How can an antibody grip a surface where hydrophobic side chains lie among acids and bases? That is the problem at this site on a YheU family protein from Candidatus Tenderia electrophaga: covering its leucines and methionine also means accommodating the charges around them.

Target sequence: MIVPHTEIAKDTLLALIEEFVTRDGTDYGEHEVSTEQKIQQVMSQLERQEIYIVYSELHETCTLKTKQDLGRE

Starting antibody Fv: VH: EVQLVESGGGLVQPGGSLRLSCAASGYTFTSYAMNWVRQAPGKGLEWVGWIMTLSGKATYAADFKRRFTFSLDTSKSTAYLQMNSLRAEDTAVYYCAKEPSLSPDDENSGGVWGQGTLVTVSS VL: DIQMTQSPSSLSASVGDRVTITCSASQDVRFFLNWYQQKPGKAPKVLIYFANKLQSGVPSRFSGSGSGTDFTLTISSLQPEDFATYYCQQDLRAPYTFGQGTKVEIK

The predicted pose of the binder on its target:
């Protein structure tokens, strides 16, 4: 289920984003990018609807998925 | 152009009720939370709360939880502040303000404030 | 609740002066810090959001810096229209809170 990021309290949204970017390590490229820069990139992508917050009732977790990834099961 | 226009202010007696309106235009109303902020004469700014404009979920500052209620009419792109059991200390200009976008690419990314509407609570 | 403390509470300055206003948060607010300008009888106007982003239509003489708990608003060359009260505000965590304001007056 897609959850609109504008319906989530900002501190909760940031905690989710931070967990996502720190778990992934350096997914944003070969060059070092600060955690804060990664968080800002994710916030911008959410605003542009390039990524989405998805809640899984089965796993009882939220995750971030790209528009391409939404077509996967 | 993003615009917010408050209305519904006026003179009311202590213990009375008043409903304020915040009419929004120039953007997708349900994409941003709506904040309410007040300013007593000669005083600083005080956050009253927000309402999530898609779900209608509201959060209130502690001092207002029992007496103030937010609501929406999304078909009119309008937010409401219902104030009950008004007191003299509720005398203030009341503003609505659109929640800032997360992206700096929009013209009004930092949010937009209305002009305010004056509520005077006096016998 | 996160307390926001501005310094100074007021200042007097001349046209052309560089003006610096500081804002301290009692807890980490990351970059979720806004600066507003308010003139008497008018609504607050957004100057700076996300600590250092200039709102569209705001003159470039305004700038913001800082993150975490310590923030600064700078006016590089004060103009006649800049005499106003300035507020900082955190918008990370409810309840959103404002500094007490800084009144900038003509000398």
């Amino acid at each position: 289920m897609i959850v609109p990021h504008t319906e989530i309290a900002k501190d909760t949204l940031l905690a989710l984003i931070e967990e996502f970017v720190t778990r992934d390590g350096t997914d944003y490229g070969e060059h070092e990018v600060s955690t804060e820069q990664k968080i800002q990139q994710v916030m911008s992508q959410l605003e542009r609807q390039e990524i989405y917050i998805v809640y899984s009732e089965l796993h009882e977790t939220c995750t971030l998925k790209t528009k391409q990834d939404l077509g996967r099961e | 152009e993003v615009q917010l226009v408050e209305s519904g202010g006026g003179l009311v007696q202590p213990g009375g009720s008043l409903r304020l309106s915040c009419a929004a235009s120039g953007y997708t109303f349900t994409s941003y939370a709506m904040n309410w902020v007040r300013q007593a004469p000669g005083k600083g700014l005080e956050w009253v709360g927000w309402i999530m404009t898609l779900s209608g979920k509201a959060t209130y500052a502690a001092d207002f939880k029992r007496r103030f209620t937010f609501s929406l009419d999304t078909s009119k792109s309008t937010a409401y502040l219902q104030m009950n059991s008004l007191r003299a200390e509720d005398t203030a200009v009341y503003y609505c303000a659109k929640e800032p976008s997360l992206s700096p690419d929009d013209e009004n990314s930092g949010g937009v404030w209305g002009q305010g509407t004056l509520v005077t609570v006096s016998s | 609740d996160i307390q926001m403390t501005q310094s100074p509470s007021s200042l007097s300055a001349s046209v052309g002066d560089r003006v610096t206003i500081t804002c301290s948060a009692s807890q980490d607010v990351r970059f979720f810090l806004n600066w507003y300008q308010q003139k008497p009888g008018k609504a607050p106007k957004v100057l700076i959001y996300f600590a250092n982003k200039l709102q569209s239509g705001v003159p470039s003489r305004f700038s913001g810096s800082g993150s975490g708990t310590d923030f600064t608003l700078t006016i590089s060359s004060l103009q006649p229209e800049d005499f106003a009260t300035y507020y900082c505000q955190q918008d990370l965590r409810a309840p959103y809170t404002f500094g007490q304001g800084t009144k900038v007056e003509i000398k």

Every structure and outcome here is a computed view of the interface, not a laboratory measurement. Binder residues are marked VH or VL, and unmarked residues are the target's. Numbering is sequential along each chain.

## Variant 1

With VH Met52Phe, is the binder predicted to hold on more firmly? Yes. The methionine in CDR-H2 rests against Glu7 alone, whereas phenylalanine spans Thr6, Glu7 and Ile8. A broad, rigid ring probably covers this target loop better than a flexible chain. VL Arg93 also gains packing against Asp11. The replacement is carried forward.

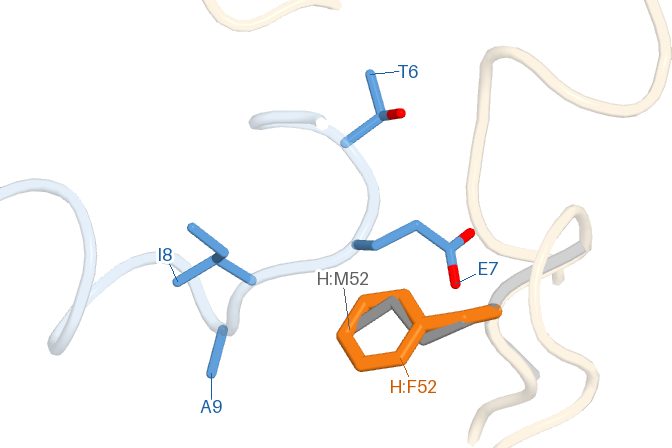
VH Met52Phe beside Thr6, Glu7, Ile8 and Ala9, with the old side chain gray, the new one orange and target residues blue. Throughout, dashed lines are the polar contacts of just the one model drawn; a bond that most other predictions lack is treated as absent in the text.

## Variant 2

Is VH Leu54Ile with VL Arg30Ile/Phe31Asp worth keeping? No, predicted binding declines sharply. No reliable pose emerges, so explanations are tentative. VL Arg30 had formed salt bridges with Glu18 and Glu36, which isoleucine cannot do, and VL Asp31 may repel Glu36 where phenylalanine lay against it.

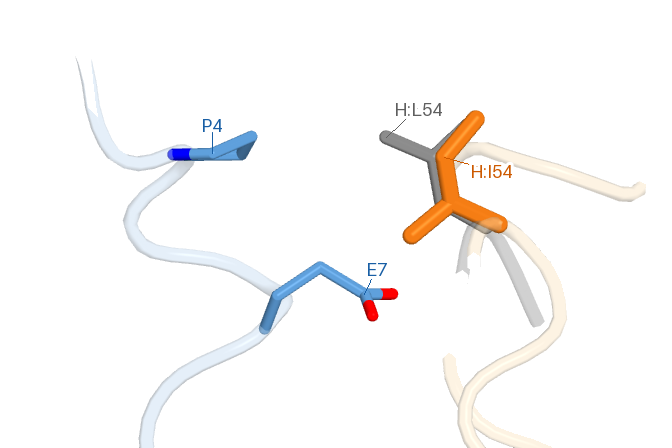
VH Leu54Ile near Pro4 and Glu7, laid onto the earlier pose.

## Variant 3

Is modelled binding stronger or weaker with VH Phe52Tyr/Leu102Tyr and VL Phe31His? Much weaker, and the binder's placement is uncertain. VH Leu102 had fitted against His5 and Leu13, where tyrosine may be too bulky. The rings facing the target loop and Glu36 change too, so blame cannot be assigned.

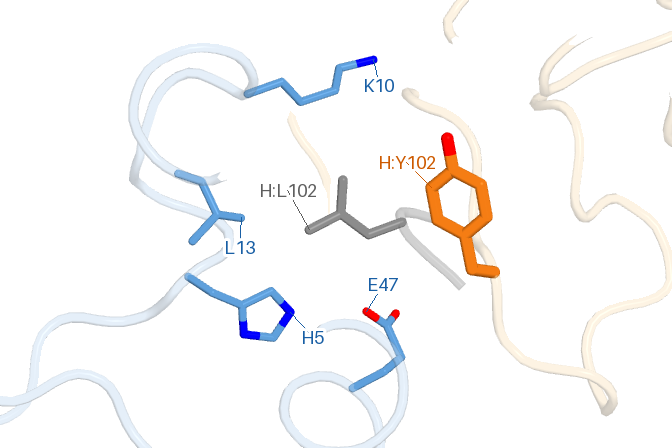
VH Leu102Tyr near His5, Lys10, Leu13 and Glu47, laid onto the earlier pose.

## Variant 4

Would VH Phe52Lys/Leu54Trp with VL Arg93Lys tighten the predicted hold? No, it loosens greatly, leaving no dependable structure. Lysine might seem a natural partner for Glu7, but it removes the ring covering Thr6 through Ile8, while tryptophan may crowd the same loop.

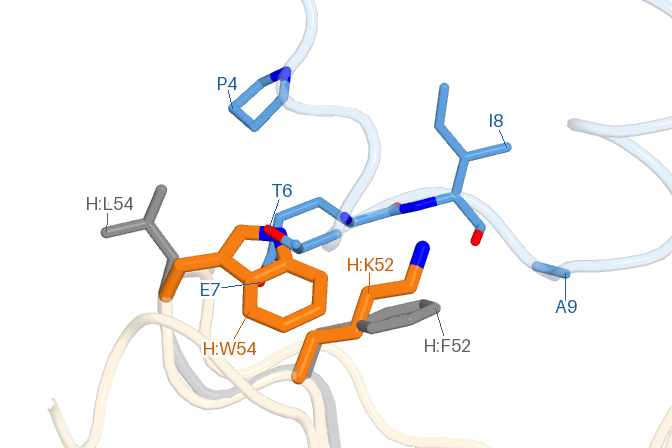
VH Phe52Lys/Leu54Trp near Pro4 and Thr6 through Ala9, laid onto the earlier pose.

## Variant 5

Does VH Ser55Gly/Asp106Leu with VL Asp91Pro earn a place? No, computed binding falls steeply, and the pose is unresolved. Removing VH Asp106 should ease repulsion from Glu47. However, glycine lacks the hydroxyl that bonded to Glu7, and proline cannot form a salt bridge with Lys10. Those losses may outweigh any relief.

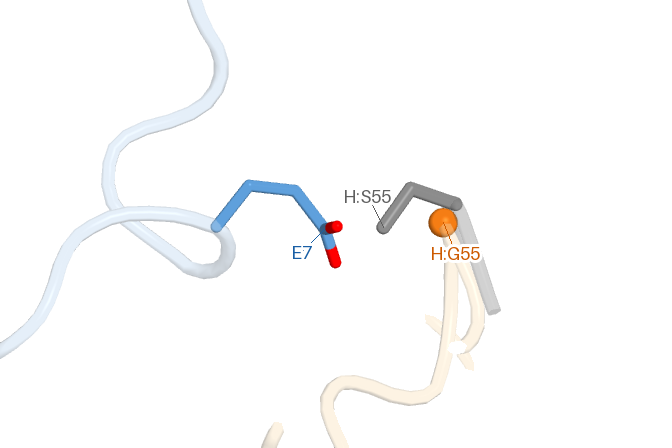
VH Ser55Gly beside Glu7.

## Variant 6

Stronger or weaker: what is predicted for VH Leu54Lys/Gly110Val with VL Arg93Lys? Weaker. VH Lys54 keeps the backbone hydrogen bond to Glu7 and reaches Pro4, while VH position 110 has no consistent contact either way. VL Lys93 only grazes Asp11, and VH Leu102 trades Leu13 for Glu47. This lost packing may matter, despite gains elsewhere.

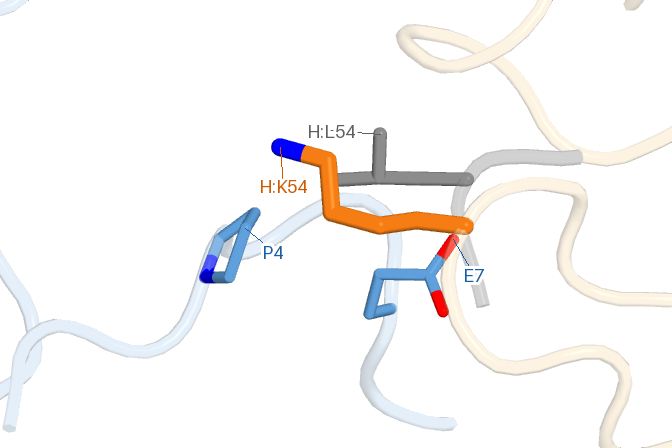
VH Leu54Lys beside Pro4 and Glu7.

## Variant 7

Would VL Phe31Tyr give a firmer modelled grip? No, about the same as the best design so far, which stays unchanged. Both rings lie against Glu36, and the added hydroxyl finds no evident partner.

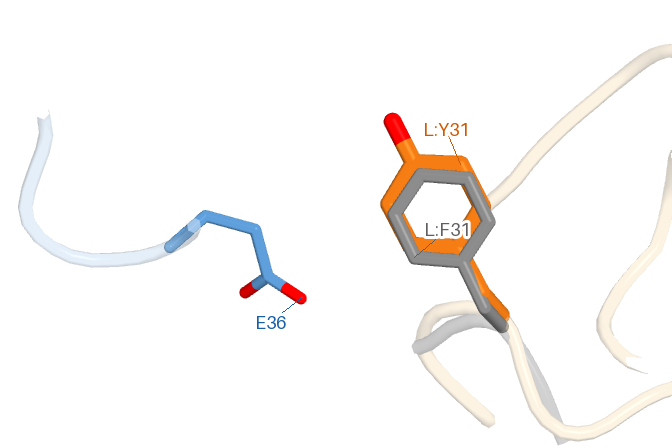
VL Phe31Tyr beside Glu36.

## Variant 8

Is VH Leu54Phe/Leu102Phe with VL Phe32Tyr worth adopting? No, expected binding is far poorer, with no trustworthy pose. The old side chains met Glu7, His5 and Leu13, and Lys10 and Leu14, respectively. All three grow, so crowding is plausible, though its location is unknown.

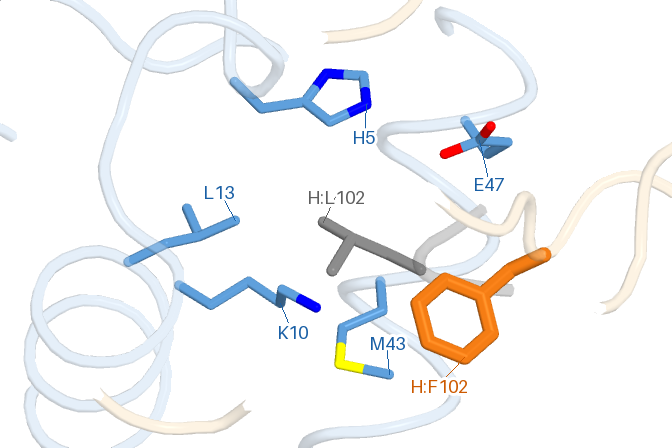
VH Leu102Phe near His5, Leu13, Met43 and Glu47, laid onto the earlier pose.

## Variant 9

Does VH Ser103Asp with VL Phe32Leu/Arg93Tyr make predicted binding stronger or weaker? Stronger, and all three are carried forward. VH Asp103 stays against Glu47, as serine did, and adds a salt bridge to Arg48. VL Leu32 still meets Lys10 and Leu14, and VL Tyr93 still meets Asp11.

Elsewhere, VH Tyr32 gains a hydrogen bond to Glu47 and VL Phe31 reaches Leu14 and Ile39, although VH Leu102 leaves Leu13 and VL Asp91 loses its backbone bond to Lys10. The new charge pair is an appealing explanation, but it is not tested alone.

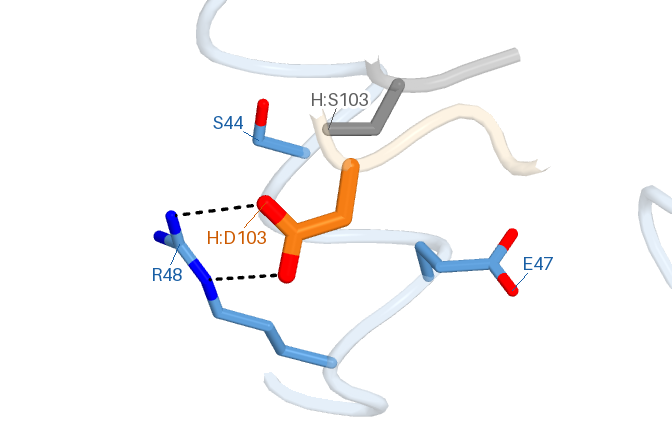
VH Ser103Asp beside Ser44, Glu47 and Arg48.

## Variant 10

With VH Thr53Lys/Leu102Lys/Pro104Ser, is a firmer hold expected? No, a far looser one. VH Lys53 gains a backbone hydrogen bond to Glu7, but VH Lys102 lies against Glu47 without leucine's backbone bond to it or its packing against His5 and Met43. VH Ser104 loses proline's faint touch on Ser44, and VH Ser101 no longer bonds to Glu47. Positive charge near acids seems a poor exchange for these contacts.

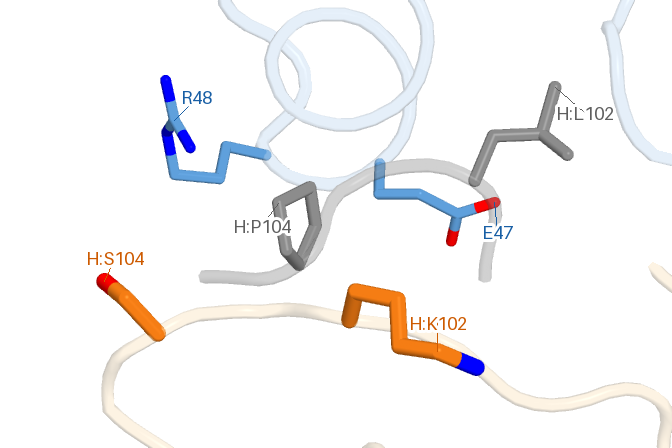
VH Leu102Lys/Pro104Ser near Glu47 and Arg48, with the old binder laid onto the new pose.

## Variant 11

Is VL Asp91Glu worth keeping? Not especially; predicted binding barely changes, so aspartate stays. In this background either acid only brushes Lys10, and the extra length brings no apparent benefit.

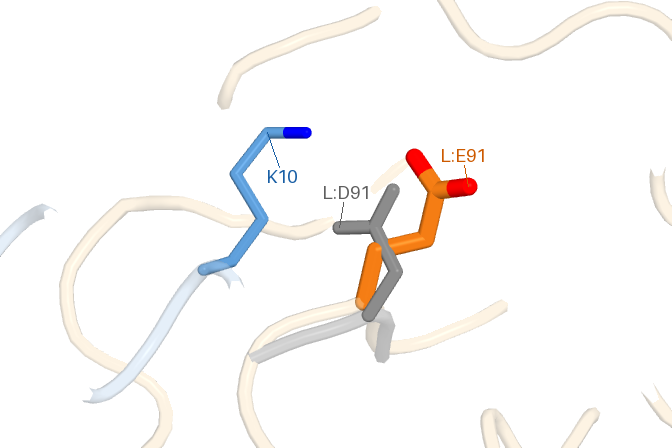
VL Asp91Glu beside Lys10.

## Variant 12

Is computed binding stronger or weaker with VH Ala33Pro and VL Arg30Tyr/Leu32Phe? Stronger, making this the best design so far. VL Tyr30 gives up arginine's salt bridges to Glu18 and Glu36, instead lying against Leu14 and Glu18 and hydrogen-bonding to the latter. The restored VL Phe32 adds Met43 to its contacts with Lys10 and Leu14, while VH Pro33 just reaches Thr6.

VL Leu92 also gains Lys10 and Leu14, and VL Asp91 recovers its backbone bond, though VL Phe31 leaves Leu14. Better coverage of the helices' hydrophobic surface may explain the combined gain.

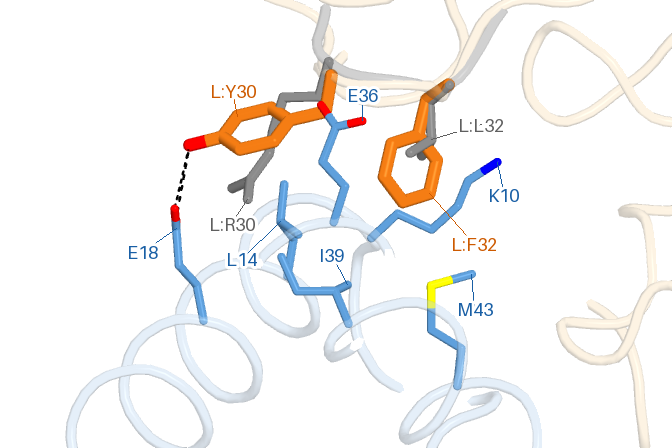
VL Arg30Tyr/Leu32Phe among Lys10, Leu14, Glu18, Glu36, Ile39 and Met43.

## Variant 13

Would VH Asp106Asn with VL Tyr30Arg/Tyr93Lys firm up the predicted grip? No, it weakens greatly. The like-charge encounter with Glu47 disappears, VL Arg30 regains its salt bridges, and VL Lys93 still meets Asp11. Yet packing is lost between VL Phe31 and Ile39, VL Phe50 and Met43, and VL Leu92 and Lys10. Close fit may matter more here than matching charges.

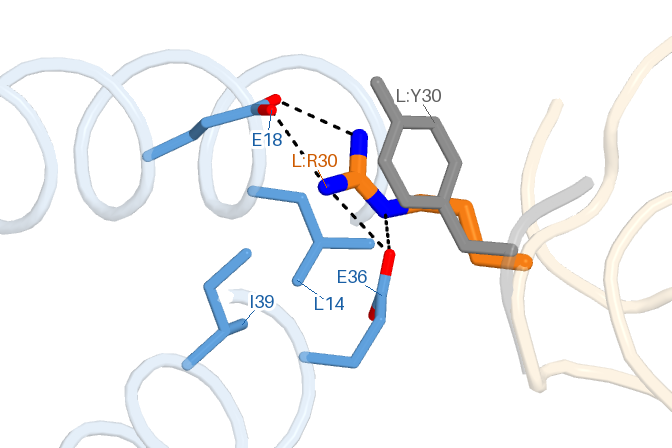
VL Tyr30Arg beside Leu14, Glu18, Glu36 and Ile39.

## Variant 14

Should VH Phe52Asn/Leu102Thr with VL Phe31Tyr be kept? No, modelled binding drops heavily, and no convincing arrangement emerges. Smaller polar residues replace those covering Thr6 through Ile8, His5 and Met43, probably sacrificing packing. VL Phe31Tyr was neutral alone, but the ring it replaces now also meets Ile39, Gln40 and Met43, so it could contribute.

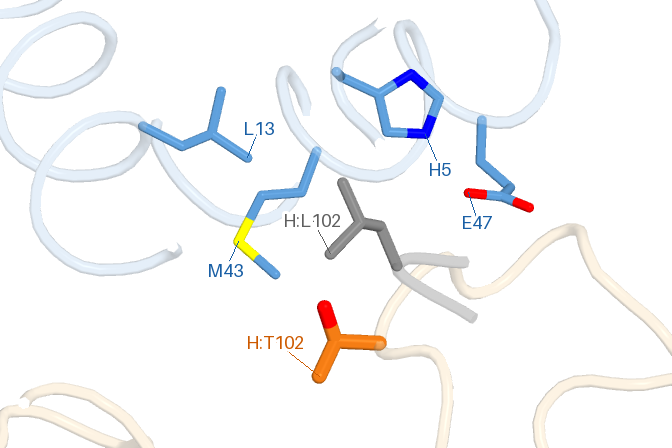
VH Leu102Thr near His5, Leu13, Met43 and Glu47, laid onto the earlier pose.

## Variant 15

Stronger or weaker: what is expected from VH Thr30Arg with VL Lys53Arg/Tyr96Ser? Much weaker. The original residues only skim Thr6, Gln40 and Lys10, respectively. The arginines remain marginal, and serine makes no lasting contact, which hardly explains so large a decline. The effect may be indirect: VH Trp50 leaves Ala9, VL Phe50 leaves Met43, and VL Asp91 loses its backbone bond to Lys10.

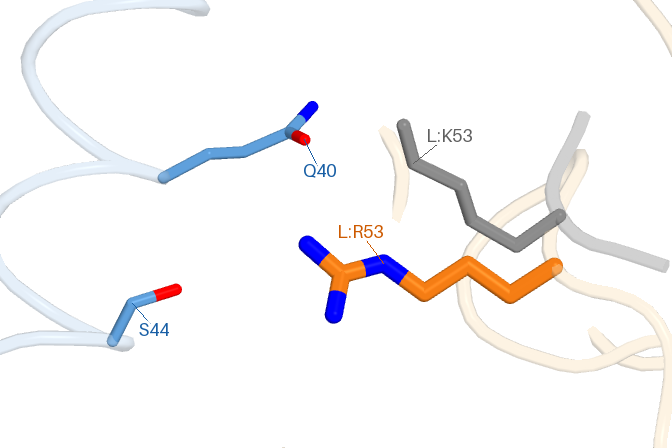
VL Lys53Arg beside Gln40 and Ser44.

## The resulting design

Which design comes out best overall? Variant 12, carrying VH Ala33Pro/Met52Phe/Ser103Asp and VL Arg30Tyr/Arg93Tyr. It is predicted to bind far better than the start, with moderate confidence in its interface.

Final sequence: VH: EVQLVESGGGLVQPGGSLRLSCAASGYTFTSYPMNWVRQAPGKGLEWVGWIFTLSGKATYAADFKRRFTFSLDTSKSTAYLQMNSLRAEDTAVYYCAKEPSLDPDDENSGGVWGQGTLVTVSS VL: DIQMTQSPSSLSASVGDRVTITCSASQDVYFFLNWYQQKPGKAPKVLIYFANKLQSGVPSRFSGSGSGTDFTLTISSLQPEDFATYYCQQDLYAPYTFGQGTKVEIK

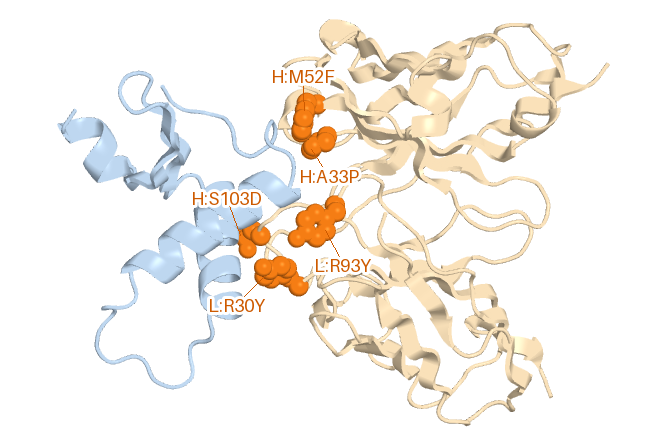
The final complex, with the target pale blue, the binder pale orange and side chains that differ from the start as orange spheres.

What does this target want from a binder? The predictions favor hydrophobic coverage with well-placed polar partners. Along the target loop, that means phenylalanine at VH 52, the only gain traced to a single replacement, with VH Trp50 against Ala9 and VH Leu54 and VH Ser55 bonding to Glu7. Over the helices, they favor aromatic rings at VL 30, 31, 32, 50 and 93, with leucines at VL 92 and VH 102. Acids pair with the target's bases: VH Glu99 and VL Asp91 with Lys10, and VH Asp103 and VH Asp105 with Arg48.

The predictions discourage adding positive charge merely because the target is acidic, or assuming that peripheral residues are free to change. Every variant replacing VH Leu54, VH Leu102 or VH Phe52 also fares worse, although always alongside other replacements, so keeping those side chains is the best-supported choice.